# Side-chain swaps in a minibinder against a Streptomyces DUF433 protein

The binder covers a patch of the target made up of its N-terminal segment, a turn between two strands, and the end of a helix with the loop that follows. Nonpolar side chains lie alongside polar and acidic ones on this surface. The target is a DUF433 domain-containing protein from Streptomyces, and the sequence shown may be just one domain of it.

Target sequence: MIEPPIVVHRPLGRGGRHVTALGQDIGVAYSDRDVIEFLRQSGIDESDAEAMVDGDSPEIAWHGAPAHHYGAA

Starting binder: DPPNTPAGRREQQRILRQAEPLFVRYRALLRAGDGSRAAQAEKKSLFKQLWALHRRAAKRPLMVRAFMRVVRQ

Every structure and outcome here is predicted, and none rests on a binding measurement. Each trial applies one or more swaps to the incumbent, the best design so far. Target residues are always marked as such, and all others belong to the binder.

In the starting model, helix 1 meets target Q24 through Y26 and L30. Helix 2 sets F47 and W51 against largely nonpolar surface and pairs R55 with target D48 and E59. Helix 3 lies along target I2, P5 and L22.

## The nonpolar patch under helix 2

Trial 1 combines F47V with R55K and is computed to be strongly unfavorable. In the incumbent, F47 rests against target A21, L22, S42 and I44, while R55 forms salt bridges. The variant cannot be placed reliably on the target. Valine may underfill the ring's site, and lysine has less reach than arginine, but their effects are not separated.

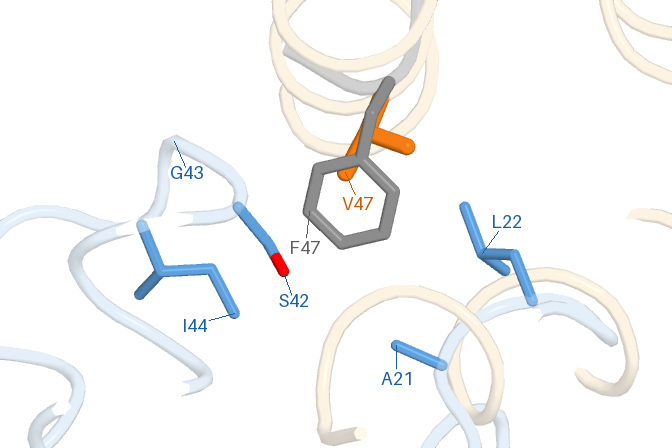
F47V is overlaid on the earlier pose near target A21, L22, S42 and I44, with the old side chain gray, the new one orange and target residues blue. The close-ups each come from a single predicted structure, whose polar contacts are dashed; the text counts only contacts that most of the models share.

In trial 2, F47M with M68H is computed to be unfavorable. The binding position is again uncertain. Methionine lacks the flat ring of F47, and histidine brings polarity to where M68 meets target I2 and P5, so either could loosen the fit. The starting design remains the incumbent.

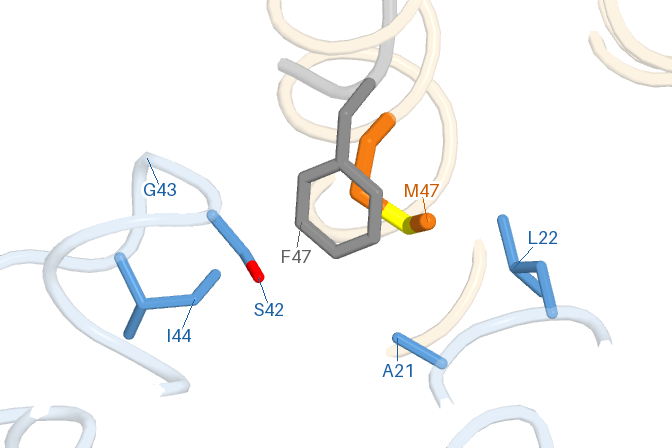
F47M is shown with target A21, L22, S42 and I44.

## Helix 1 and the target strands

The single swap of trial 3, L30Y, is computed to be strongly favorable. Leucine reaches only target Q24, whereas tyrosine also covers target I26, probably because its longer, flat side chain spans more of the strand. Elsewhere, Y26 gains a hydrogen bond to the backbone of target A21, F23 meets target L22, and H54 settles against target E59. This variant becomes the incumbent.

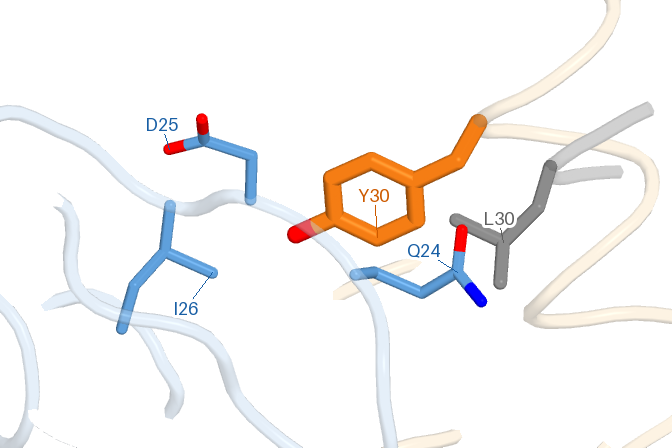
L30Y is shown beside target Q24, D25 and I26.

Trial 4 pairs Y30I with K44Y, and the computed effect is strongly unfavorable. No dependable complex emerges. Isoleucine removes the ring that covers target Q24 and I26, while tyrosine puts bulk where the flexible K44 meets target G43. Either may be responsible.

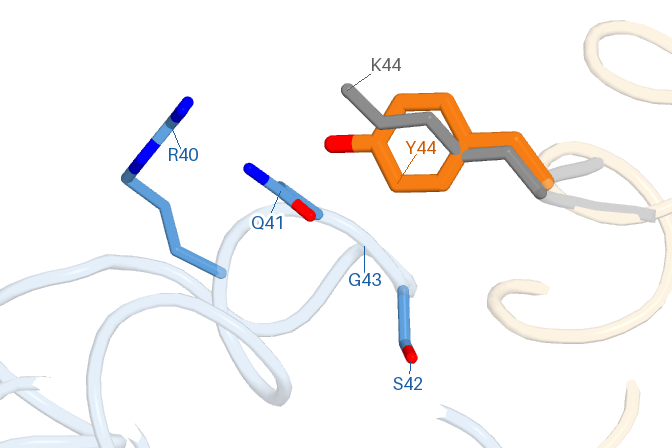
K44Y is overlaid on the earlier pose near target R40 to G43.

Y26I, R27A and M68R, together in trial 5, are computed to be highly unfavorable. I26 still touches target Q24, but its side chain cannot hydrogen-bond to target A21, and A27 keeps little of the arginine's contact with target Q24. R68 leaves target I2 and P5 for target E3. The binder shifts and F47 loses target L22 and I44, suggesting a disturbance that spreads beyond the swapped sites.

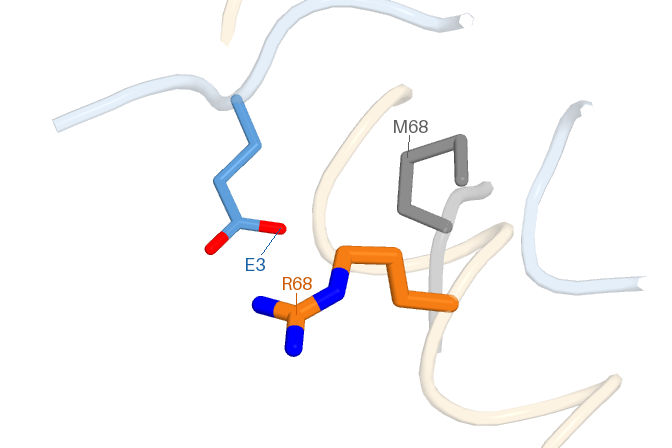
M68R is shown near target E3, with the old binder overlaid on the new pose.

For trial 6, Y30L plus F47T is computed to be strongly unfavorable, and the variant has no trustworthy placement. The first swap undoes the gain of trial 3. The second offers a small polar side chain to target L22 and I44, which probably adds to the cost.

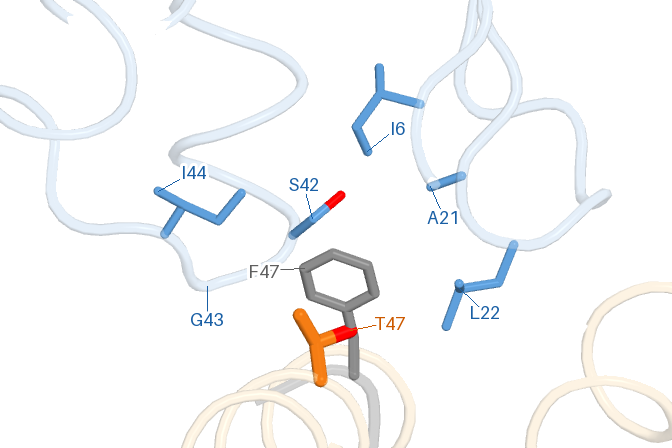
F47T is overlaid on the earlier pose among target I6, A21, L22 and I44.

Trial 7 makes Y26L alone, which is computed to be unfavorable. Tyrosine hydrogen-bonds to the backbone of target A21 and leans on target L22 and Q24. Leucine holds no lasting contact, and F23 also loses target L22. The position appears to benefit from tyrosine's reach and hydroxyl group.

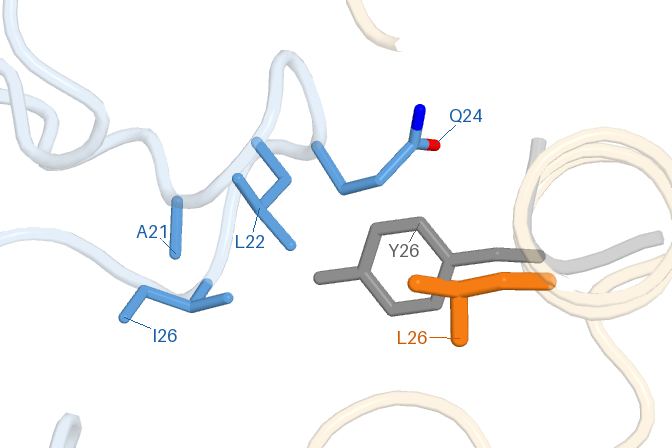
Y26L is shown with target A21, L22, Q24 and I26.

## Around target L22 and the binder's outer surface

In trial 8, M63I and V71A are computed to be favorable. Position 63 has no steady contact with either side chain, and A71 grazes target L22 and G23 where valine grazes target L22. V64 gains target I2, but Y26, R27 and F47 lose contact with target L22, Q24 and A21, respectively. These changes do not clearly explain the gain. Both swaps carry forward.

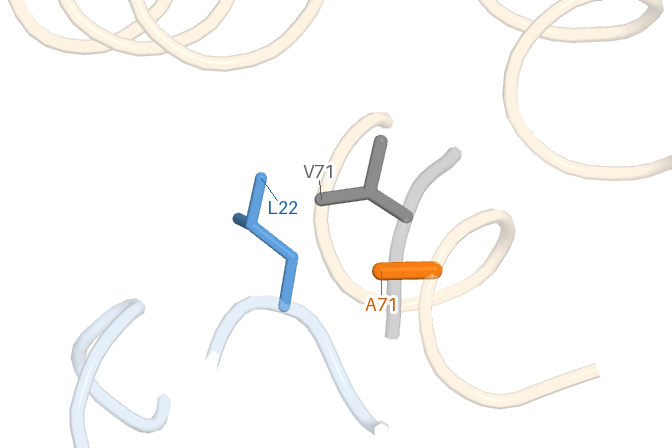
V71A is shown next to target L22.

Trial 9 brings F47L, A71S and R72K, with a strongly unfavorable computed result. The variant's placement is unresolved. Leucine may fill the space between target L22, S42 and I44 less well than phenylalanine. However, serine also adds polarity near target L22, and lysine replaces the arginine that rests on target E3.

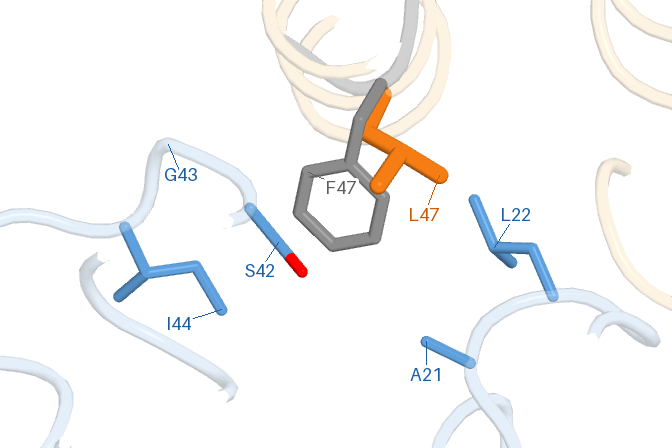
F47L is overlaid on the earlier pose near target L22, S42 and I44.

R9E, in trial 10, is computed to be about neutral. Neither side chain engages the target from this part of helix 1, which may be why reversing the charge matters so little. The swap is not kept.

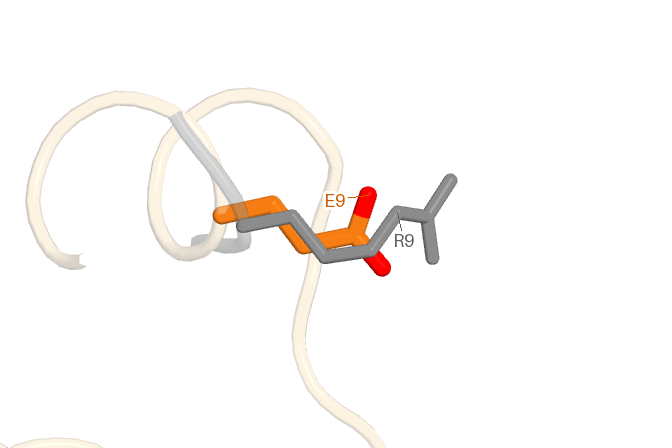
R9E is shown with no target residue close enough to draw.

The trial 11 swaps, L50K, R55V and M68G, are computed to be strongly unfavorable and yield no reliable complex. They put a charge near target L22, remove the salt bridge to target E59 and delete the side chain covering target P5. Glycine may also destabilize helix 3, so several causes are plausible.

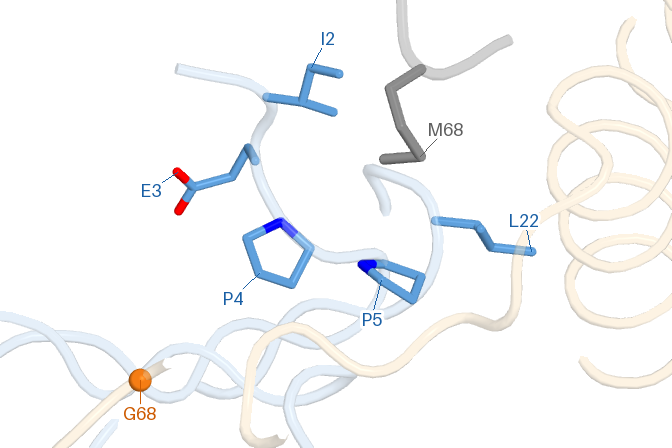
M68G is overlaid on the earlier pose near target I2, E3, P5 and L22.

Trial 12 tests R14E, whose computed effect is essentially neutral. This helix 1 position makes no steady target contact before or after, and the incumbent stands.

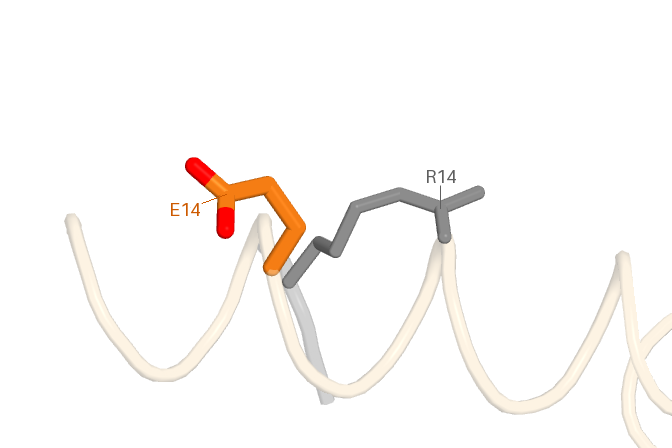
R14E is shown without target residues, as none lies close enough.

In trial 13, L50R, R55K and R72L are computed to be highly unfavorable. The binder cannot be positioned with confidence. As in trial 11, a charge at position 50 may suit the nonpolar target L22 poorly, although the partners of target E59 and E3 change at the same time.

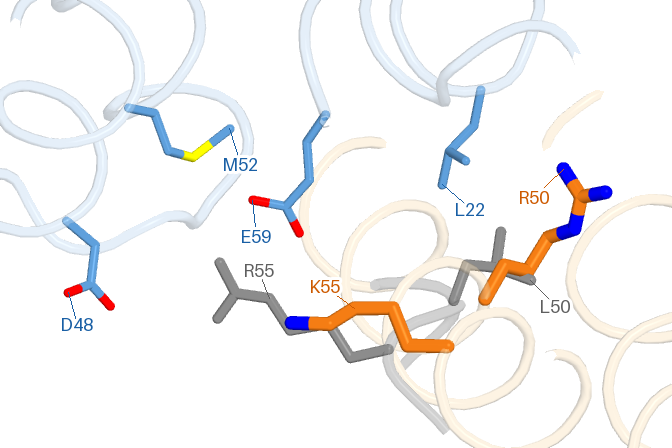
R55K and L50R are overlaid on the earlier pose near target L22, D48, M52 and E59.

Trial 14 joins K48Y, P61R and F67V and is computed to be strongly unfavorable. In the incumbent, K48 lies against target G43, while P61 and F67 only brush target I2 and L22, respectively. Without a dependable model of the variant, these modest contacts do not explain so large a loss.

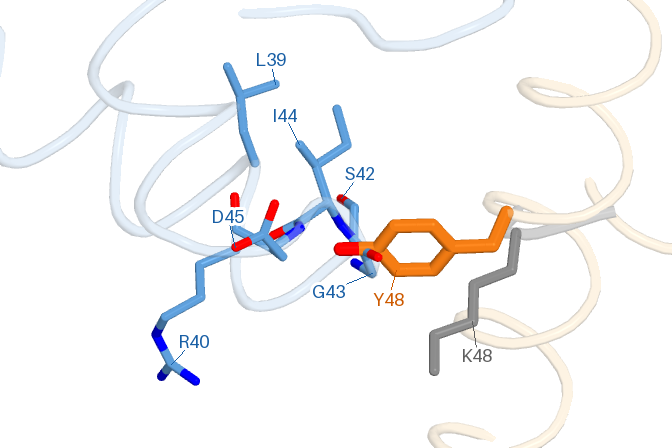
K48Y is overlaid on the earlier pose near target S42 to D45.

## Helices 2 and 3 and the target loops

N4L, R14E and W51M make up trial 15 and are computed to be favorable. Loop position 4 and helix position 14 stay clear of the target. W51 spans target P5, I6, I44, M52 and E59, whereas M51 touches target P5 and L22. F47 gains target I6 and A21 and R27 regains target Q24, although R55 loses its salt bridge and M68 leaves target P5. The slimmer methionine may let F47 seat more fully. R14E is neutral alone, but W51M is not separated from N4L. All three swaps enter the incumbent.

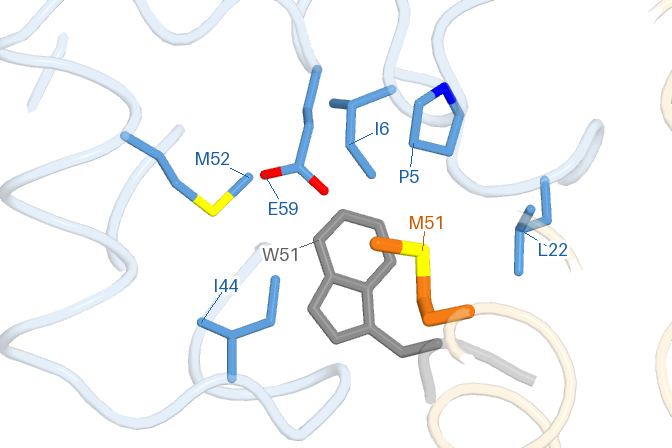
W51M is shown among target P5, I6, L22, I44, M52 and E59.

Trial 16, Y30L with M68S, is computed to be strongly unfavorable. L30 keeps target Q24 but loses target I26, and S68 only skims target E3 where methionine covers target E3 and L22. Despite new contacts elsewhere, Y26 loses its hydrogen bond to target A21. The result agrees with trial 3, though serine may share the blame.

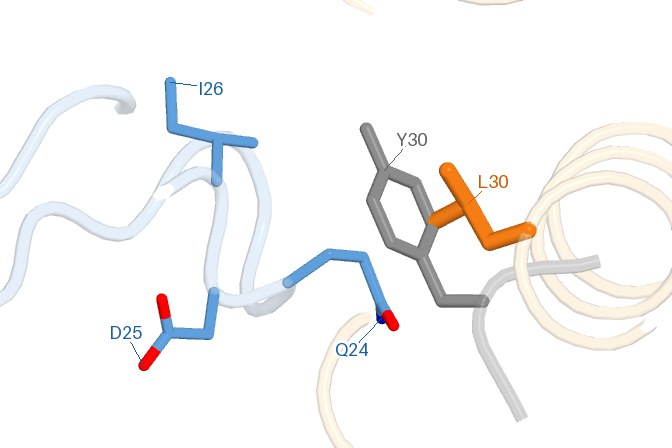
Y30L is shown beside target Q24, D25 and I26.

For K48R, in trial 17, the computed effect is roughly neutral. Arginine preserves the contact with target G43 and adds a hydrogen bond to its backbone, while F47 loses target A21. The changes may offset each other, and the incumbent keeps lysine.

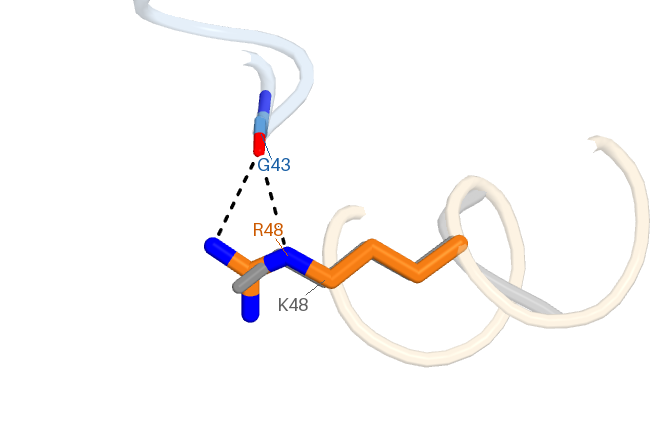
K48R is shown with target G43.

In trial 18, M51Y and M68F are computed to be highly unfavorable. Y51 keeps target P5 and hydrogen-bonds to target E59 but gives up target L22. F68 retains target E3 and L22. V64 and R65 lose target E3 and I2, respectively, and K44 approaches the like-charged target R40. The rigid rings may adapt less well than methionine, with the new hydrogen bond failing to compensate.

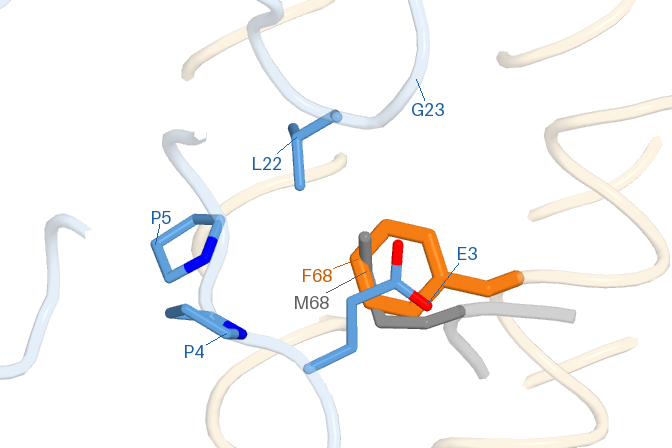
M68F is shown near target E3, P5, L22 and G23.

Trial 19 introduces L50Y alone and is computed to be strongly unfavorable. Leucine touches just target L22, while tyrosine adds target I2, E3 and P5 and a hydrogen bond to the backbone of target E3. The binder shifts, however, separating Y26 from target A21, K48 from target G43 and M51 from target L22. The larger side chain appears to gain its contacts at the expense of the overall fit.

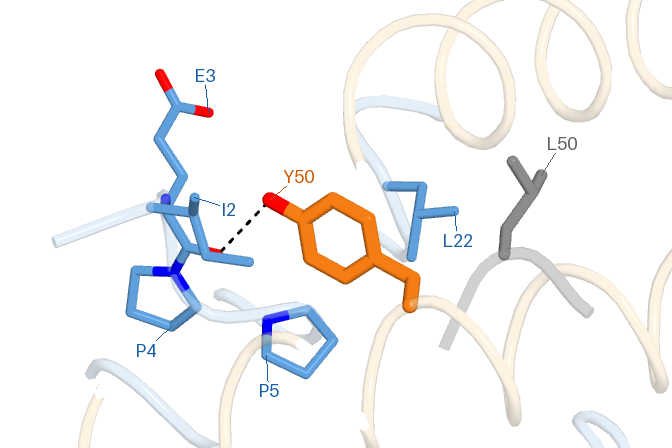
L50Y is shown with target I2, E3, P5 and L22.

## The interface as a whole

The best design is that of trial 15, which carries N4L, R14E, L30Y, W51M, M63I and V71A. Relative to the start, this set is computed to be strongly favorable, and its interface is modelled with confidence.

Final binder: DPPLTPAGRREQQEILRQAEPLFVRYRALYRAGDGSRAAQAEKKSLFKQLMALHRRAAKRPLIVRAFMRVARQ

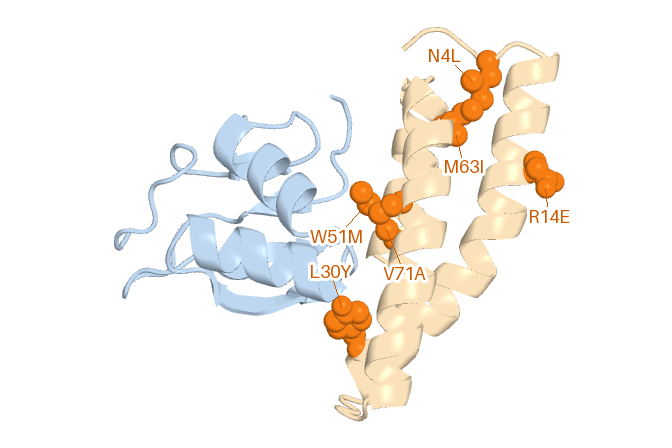
The final complex is shown with the target pale blue, the binder pale orange and side chains that differ from the start as orange spheres.

On helix 1, the predictions favor tyrosine at position 30 to cover target Q24 and I26, and tyrosine at 26 to hydrogen-bond to the backbone of target A21. Single swaps support both choices. On helix 2, they favor phenylalanine at 47 against target I6, A21, L22, S42 and I44, with a medium-sized nonpolar residue such as leucine at 50. Flexible methionines suit position 51, over target P5 and L22, and position 68, over target E3 and L22. The evidence for 47, 51 and 68 comes only from combined swaps and is less certain.

The predictions disfavor losing the rings at 26, 30 or 47 and enlarging position 50 to tyrosine. They also disfavor combinations that put a charge at 50 or a small or polar residue at 68. Charge reversals at 9 and 14 change little, and an added hydrogen bond brings no predicted benefit in the variants where established contacts give way to it.